# Shaping a minibinder against a 2'-5' RNA ligase

The target is a 2'-5' RNA ligase from Xanthomonadaceae, or possibly one domain of it.

Target sequence: MKLGRVQIEEEQVWWPGYGNRLLFILRPSREVCDAIAGSMRRARLGSLLVPGWPPECWHQSVSDRYADKPWIRERLIAAGDQVRASGFDLELDQARARAHAEIRARGRWVGLERLIDTIGVATLAQGLPRGGNHSPHITLDYGYEGPDISSHPLLTVPWRIEAFELVAGGGRPYRYNTLARWQLDPAPARVVQTDLFS

The binder is a helical miniprotein of 75 residues.

Starting sequence: RISEKDLRRFKKKLEKFKEYADDDDDSIDDFEFFLAHFAQKNPEFAEVIEEFFENFDDFDSFSEFIEAMLRFLFN

Predicted starting complex, target first:
């Protein structure tokens, strides 16, 4: 596991467990954030929306976390510049609360897996190690201390992914500050499966 | 300076992450944020966390990592 591996010298690339962290994320638009809040409130889970983690912080991670060093920033930006991937859709349709409260997309989402893999290949090409996979979710409350909430169905929140960002996470208040942003190739029109037979 | 209350809440959160570690590899991102946030609010704790990471650098699973951290911090 890469969390917490620390080398103090030039070869230390992973986030050391403190300080700012660099990562690639997907940031939901204001419209998507409003839909998330609406869907949560409709399910009577509005209490999971907390002032301490506002919509400006909501995101989907698409890489692991790197140490915030100038040479790592430069290589991650160069990696982002090389990414060629299509946009895709996610459908957020579950709430869950255990150690934290979150909204999730059930199942397997090939577009997300492909983007994560493409970012990983690009980071390897820049001489940085690649991370692992990331399931589709947005954390809404890291400080959740209530009873466990198992998978709770929600009115589906569609989320079209058109761009990804490299960010530095940190500061007070904690924010993900955009360092660079890239557009994805236009997603194919969402086509309902209309004919599975010849 | 970390209050006793904040340390108890931190330990409780670690135990929650441990409870679900084998179920949910998604927890790693949320744990990393939680750890960063806690260390930022408690600078003296950041040094303890650095010491932990200097002594423990490879784990087979998230559950194993959390258990090691609990033992290191709270014996």
């Amino acid at each position: 596991m890469k969390l917490g591996r620390v080398q103090i010298e030039e070869e230390q690339v992973w986030w050391p467990g403190y300080g700012n962290r660099l990562l690639f994320i997907l940031r939901p638009s204001r419209e998507v954030c409003d839909a998330i809040a609406g869907s949560m409130r409709r399910a009577r889970l509005g209490s999971l929306l907390v002032p301490g983690w506002p919509p400006e912080c909501w995101h989907q991670s698409v890489s692991d976390r790197y140490a915030d060093k100038p040479w790592i920033r430069e290589r991650l930006i160069a990696a982002g510049d090389q990414v060629r991937a299509s946009g895709f859709d996610l459908e957020l349709d579950q709430a869950r609360a255990r150690a934290h409260a979150e909204i999730r997309a059930r199942g397997r989402w090939v577009g997300l897996e492909r983007l994560i893999d493409t970012i990983g290949v690009a980071t390897l090409a820049q001489g940085l190690p690649r991370g692992g996979n990331h399931s589709p979710h947005i954390t809404l409350d890291y400080g959740y201390e209530g009873p466990d909430i198992s998978s709770h169905p929600l009115l589906t929140v569609p989320w079209r992914i058109e761009a990804f960002e490299l960010v530095a996470g940190g500061g007070r208040p904690y924010r993900y500050n955009t360092l660079a942003r890239w557009q994805l190739d236009p997603a194919p029109a969402r086509v309902v499966q209309t004919d599975l037979f010849s | 300076r970390i209050s006793e209350k904040d340390l108890r809440r931190f330990k409780k959160k670690l135990e929650k992450f441990k409870e679900y570690a084998d179920d949910d590899d998604d927890s790693i991102d949320d744990f990393e944020f939680f750890l960063a946030h806690f260390a930022q609010k408690n600078p003296e704790f950041a040094e303890v966390i650095e010491e932990f990471f200097e002594n423990f650098d490879d784990f087979d699973s998230f559950s194993e990592f959390i258990e090691a951290m609990l033992r290191f911090l709270f014996n």

The target's site combines strands and loops. It offers positive charges (Arg21, Arg65, Arg96, Arg104), negative charges (Glu102, Glu145, Asp148) and aromatic surfaces (Trp15, Trp53, Tyr142, Tyr174).

All structures and outcomes here come from predicted complexes and their interface scores, not from measurement. Each step mutates the baseline, meaning the best design so far, and is compared with it. Mutations always refer to the binder.

## 1. D26E + F53R + F62W

What happens when three helical positions change together? Binder Asp26 pairs with target Arg104, hydrogen-bonds to Ser135 and rests against His137. Binder Phe53 lies on target Gly17, while Phe62 has no stable contact.

Result: The variant is inferior by the score and is dropped. No reliable pose emerges, so the damage cannot be traced to one mutation.

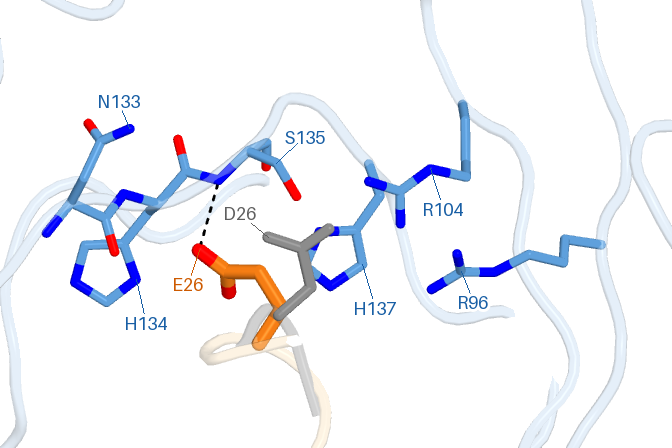
D26E near target Arg104, Ser135 and His137, with the old side chain in gray, the new one in orange and target residues in blue. Throughout, dashed lines are the polar contacts of just the one model drawn; the description keeps to bonds found in a majority of the models.

## 2. R9E + Y20F + F53L

How does a charge reversal fare alongside two nonpolar swaps? In helix 1, binder Arg9 forms a salt bridge with target Glu145, and Tyr20 lies against target Arg98 and Asp148, hydrogen-bonding to the latter. Binder Phe53 touches target Gly17.

Result: This combination is inferior by the score, and the baseline stays. The model cannot place the binder with confidence. Repulsion between binder Glu9 and target Glu145 is one possible cause.

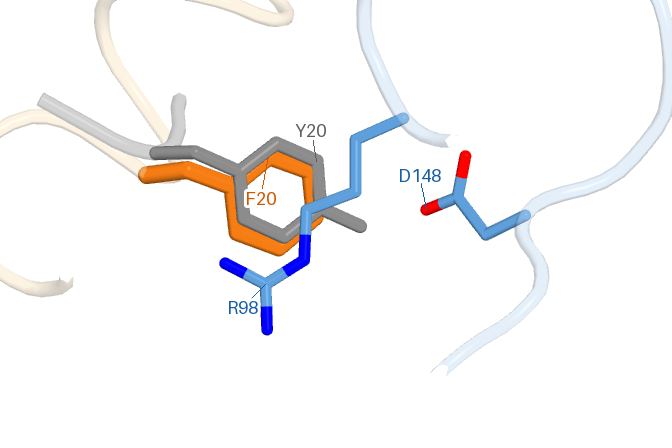
Y20F beside target Arg98 and Asp148.

## 3. F17H

Does a polar ring suit position 17? Binder Phe17, in helix 1, rests on target Ala99.

Result: The two designs are about level by the score, so Phe17 remains. Histidine keeps the contact, although binder Glu32 leaves target Trp15. Either ring seems able to cover this small methyl group.

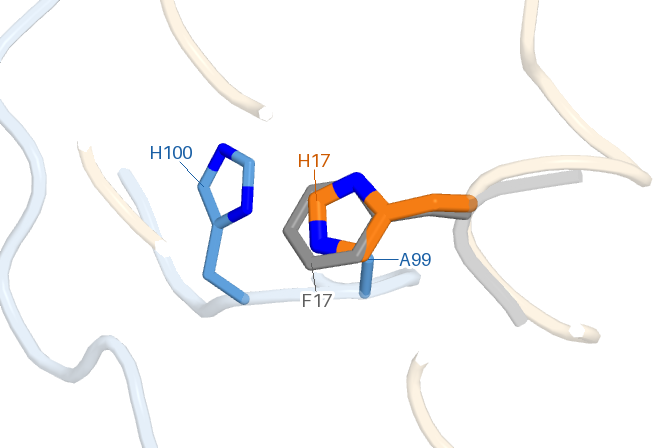
F17H with target Ala99 and His100.

## 4. D24N

What does neutralizing a loop charge do? Binder Asp24 forms a salt bridge with target Arg96 but also sits near the like-charged Glu102.

Result: Asparagine is inferior by the score and is not kept. The pose becomes uncertain. Since the two side chains are similar in size, the attraction to Arg96 probably outweighs the repulsion from Glu102.

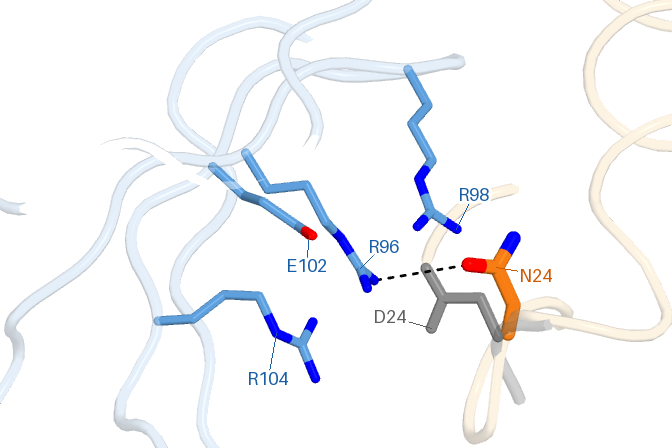
D24N among target Arg96, Arg98, Glu102 and Arg104.

## 5. E19K + F56R

What follows from adding two positive side chains? Binder Glu19, in helix 1, lies near the equally negative target Asp148. Binder Phe56, in helix 3, makes no lasting contact.

Result: The pair is far superior by the score and becomes the baseline. Binder Lys19 forms a salt bridge with target Asp148, and Phe53 gains contact with target Trp15. Arg56 finds no steady partner. Turning repulsion into attraction is a plausible explanation, but neither mutation is tested alone.

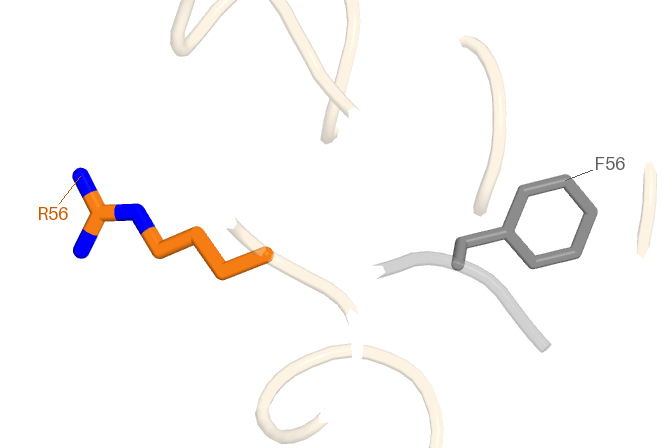
F56R, with the old binder overlaid on the new pose and no target residue near enough to draw.

## 6. D24N

How does this mutation behave on the new baseline? Binder Asp24 still pairs with target Arg96.

Result: It is again inferior by the score and is discarded. Asn24 has no stable partner and the binder shifts. Some contacts form elsewhere, but helix 1 loses links to target Arg98, Tyr142 and Asp148. The loop's charge appears to help position the whole binder.

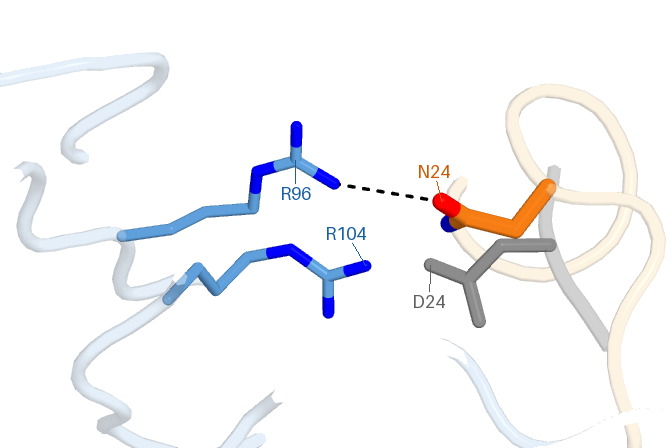
D24N near target Arg96 and Arg104.

## 7. D29E

What does one extra methylene do in helix 2? Binder Asp29 pairs with target Arg65 and hydrogen-bonds to His134, but lies close to the negative Asp64.

Result: By the score, glutamate is superior, and it is carried forward. It keeps the Arg65 salt bridge and hydrogen-bonds to target Ser61 instead of His134. Binder Arg56 now pairs with target Asp64. The longer reach probably lets the carboxylate find partners while avoiding Asp64.

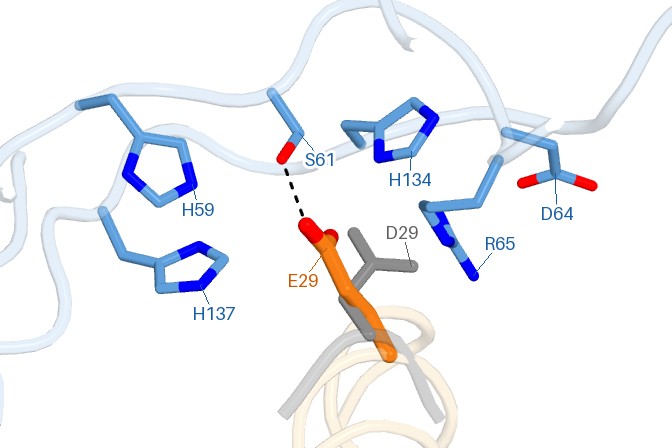
D29E among target Ser61, Asp64, Arg65 and His134.

## 8. R9A + Y20F

What if helix 1 sheds two polar groups? Binder Arg9 pairs with target Glu145, and Tyr20 contacts target Arg98 and hydrogen-bonds to Asp148.

Result: The double mutant is inferior by the score and is set aside. Ala9 reaches nothing, Phe20 keeps its packing without the hydrogen bond, and binder Lys16 leaves target Asp148. Weaker predicted attraction to this acidic patch may be responsible.

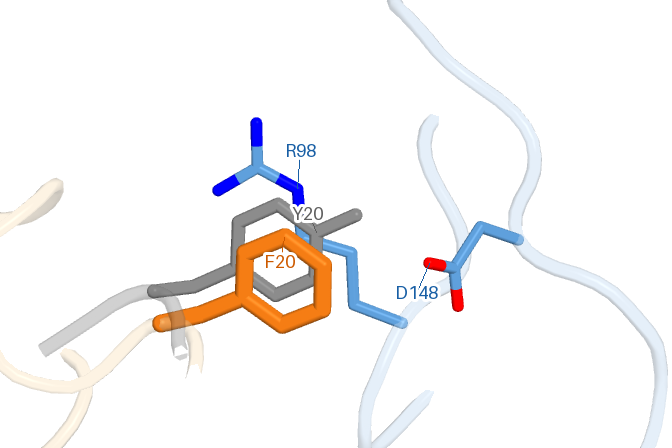
Y20F next to target Arg98 and Asp148.

## 9. A36I

How does a larger hydrophobic group fit at position 36? Binder Ala36, in helix 2, touches target Trp15 and Gly17.

Result: Isoleucine is superior by the score and joins the baseline. It nestles against target Trp15, Arg21 and Tyr174, apparently filling space that alanine leaves empty. Binder Glu29 and Glu32 also engage target Arg21. The gain comes despite binder Lys19 and Asp26 losing their salt bridges in this model.

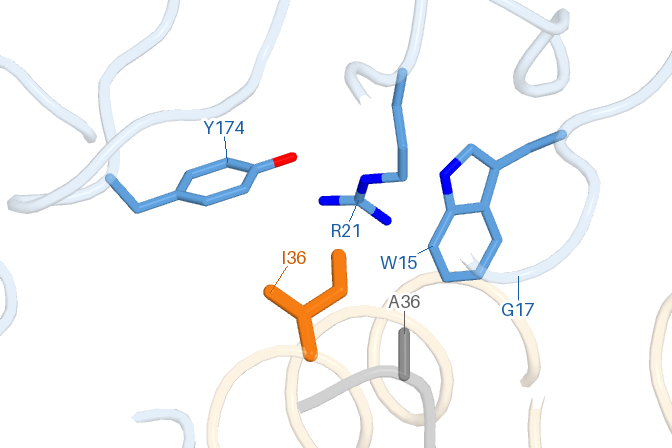
A36I with target Trp15, Gly17, Arg21 and Tyr174.

## 10. K13Q + Y20F + F33T

What comes of removing a charge, a hydroxyl and a ring? Binder Lys13 hydrogen-bonds to the backbone of target Ala99, Tyr142 and Tyr144. Binder Tyr20 meets target Arg98 and Asp148, and Phe33 lies against target Trp53, Tyr142 and Tyr174.

Result: This trio is superior by the score, and all three are kept. Gln13 retains the bonds to Ala99 and Tyr144 and touches Gly143. Phe20 keeps its packing. Thr33 still meets Trp53 and Tyr142 and adds a hydrogen bond to target Arg21. Binder Lys16 gains backbone bonds to target Arg98, Tyr144 and Gly146, while Glu29 loses its salt bridge.

The new hydrogen bonds may explain the gain, though no single mutation can be credited. Y20F is tolerable here, which points suspicion at the Arg9 mutations in steps 2 and 8.

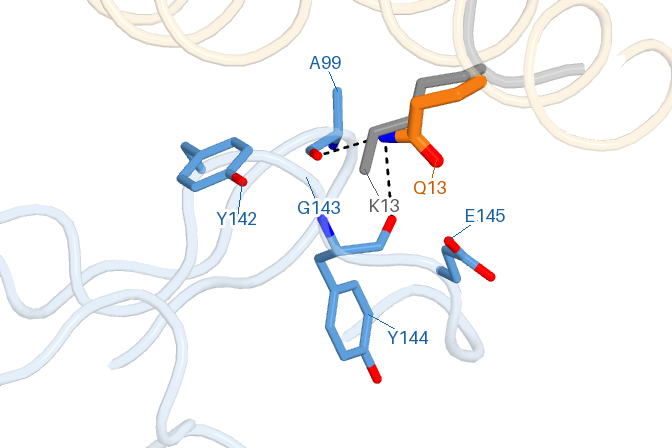
K13Q beside target Ala99, Tyr142, Gly143 and Tyr144.

## 11. R56A

How much does the side chain at 56 contribute? Binder Arg56 now lies on target Trp14 and hydrogen-bonds to the backbone of Trp15.

Result: Alanine is roughly equal by the score, and the baseline stands. Both contacts vanish, so they seem to add little. This indirectly favors E19K as the source of the gain in step 5, although removing Phe56 could also matter.

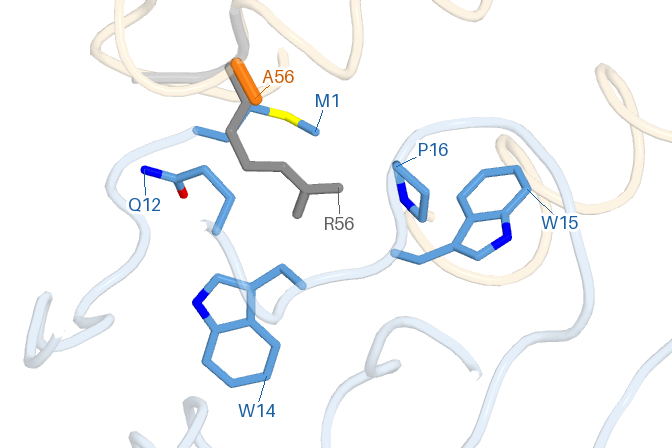
R56A near target Trp14 and Trp15.

## 12. Q13Y + D26E + E32S

What happens when three polar contacts are resized? Binder Gln13 bonds to the backbone of target Ala99 and Tyr144. Binder Asp26 engages target Arg104, Ser135 and His137, while Glu32 touches target Trp15 and pairs with Arg21 and Arg65.

Result: The score rates this variant far inferior, and it is dropped. Tyr13 bonds to target Gly143 and Glu145 instead, and Glu26 loses all stable contact. Ser32 keeps Trp15 and hydrogen-bonds to Arg21 but cannot form salt bridges. Losing two acidic anchors probably hurts, though their shares are unknown.

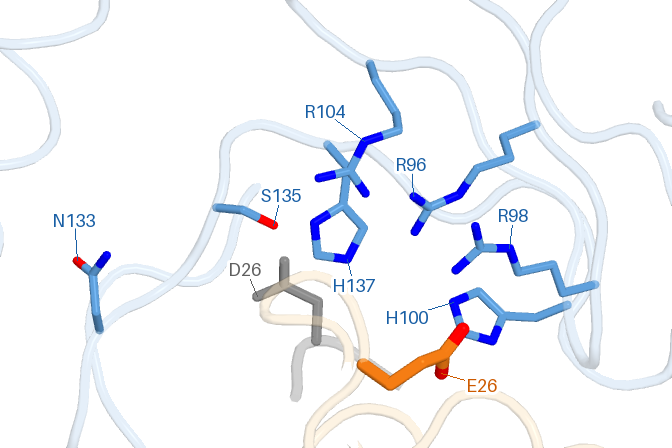
D26E near target Arg104, Ser135 and His137.

## 13. E29D + E32K

What if one acid is shortened and another reversed in charge? Binder Glu29 hydrogen-bonds to target His59, Ser61 and Tyr176 and, through backbone, to Arg21. Binder Glu32 pairs with target Arg21 and Arg65.

Result: Far inferior by the score, this pair is not kept. Asp29 pairs with Arg65 but loses those hydrogen bonds and again approaches target Asp64. Lys32 keeps only its contact with target Trp15. Short reach at 29 and a positive charge beside two arginines are both likely costs.

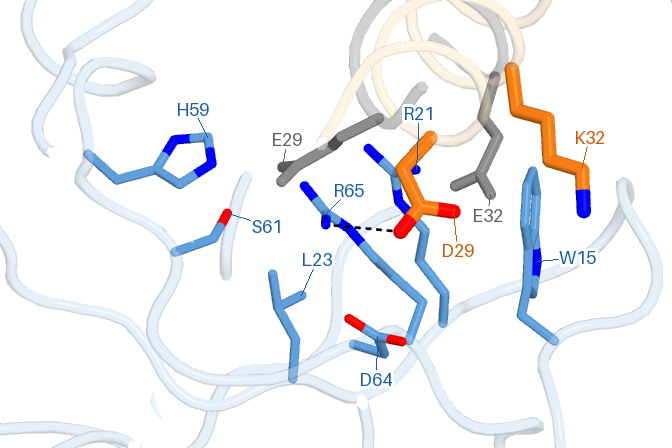
E29D + E32K among target Trp15, Arg21, His59, Ser61, Asp64 and Arg65.

## 14. F53R

How does arginine alone fare at 53? Binder Phe53, in helix 3, covers target Trp15, Pro16 and Gly17 and makes a backbone hydrogen bond to Gln12.

Result: Arginine is far inferior by the score, so Phe53 stays. Arg53 touches Trp15 and Gly17 but loses Pro16 and Gln12, and distant binder Asp26 slips off target Ser135 and His137. A flat nonpolar ring probably suits this loop better than a flexible, charged chain.

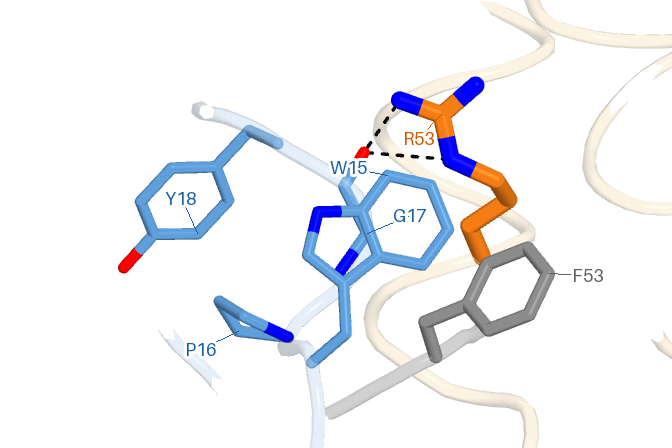
F53R against target Trp15, Pro16 and Gly17.

## 15. S27A + E50S

Do two lesser contacts depend on polarity or charge? Binder Ser27, in helix 2, touches target His100, and Glu50, in helix 3, touches target Tyr18.

Result: The score is essentially unchanged, as is the baseline. Ala27 and Ser50 keep the same partners, suggesting that neither the hydroxyl nor the charge is essential.

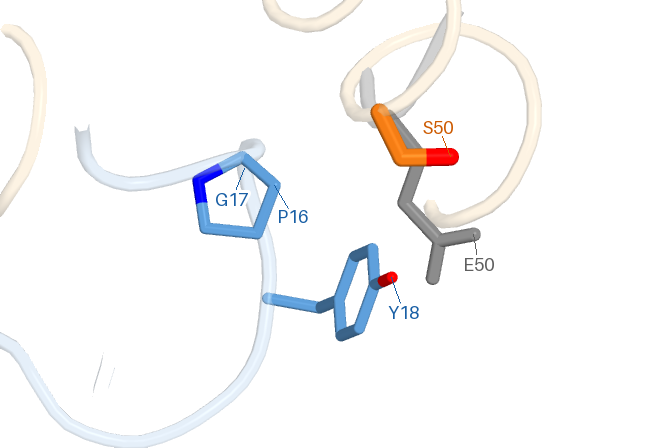
E50S beside target Pro16, Gly17 and Tyr18.

## 16. D30P + E54M

What happens when two acids become nonpolar? Binder Asp30, in helix 2, hydrogen-bonds to target His100 and Thr139 and touches Tyr142. Binder Glu54, in helix 3, only grazes target Gln12, Pro16 and Tyr18.

Result: The variant is comparable by the score and is not adopted. Pro30 rests on His100 and Tyr142 without hydrogen bonds, Met54 meets Pro16, and binder Ser27 leaves His100. The bonds may be dispensable, or the new packing may offset their loss.

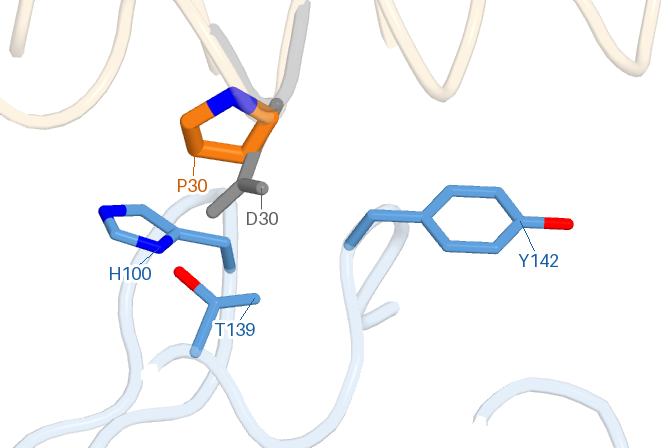
D30P with target His100, Thr139 and Tyr142.

## The final design and what the target wants

The best design is the baseline from step 10, carrying K13Q + E19K + Y20F + D29E + F33T + A36I + F56R. It is far superior to the start by the score, and its interface is predicted with confidence.

Final sequence: RISEKDLRRFKKQLEKFKKFADDDDDSIEDFETFLIHFAQKNPEFAEVIEEFFENRDDFDSFSEFIEAMLRFLFN

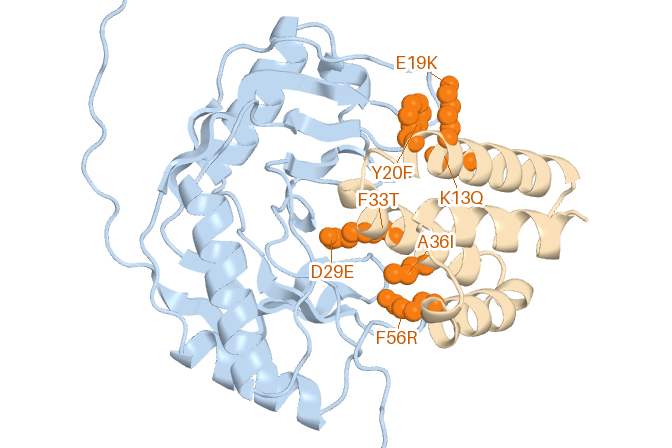
The whole final complex, with the target in pale blue, the binder in pale orange and side chains that differ from the start as orange spheres.

The predictions favor acids facing the target's arginines. Binder Asp24 pairs with target Arg96 and Arg98, and the longer Glu29 reaches target His59, Ser61 and Tyr176. Binder Asp26, at target Arg104, and Glu32, at target Arg21 and Arg65, also look important, though neither is tested alone.

Along helix 1, they favor positive binder Arg9 and Lys19 opposite target Glu145 and Asp148, with Gln13 and Lys16 bonding to target backbone. For packing, they favor a bulky hydrophobe at binder position 36 and an aromatic ring at 53, while a small polar threonine fits at 33. Positions 17, 27, 30, 50, 54 and 56 tolerate the substitutions tried.

The models argue against neutralizing binder Asp24, shortening Glu29 or putting arginine at 53. Less directly, they discourage lengthening Asp26 or giving up the native charge at 9 or 32.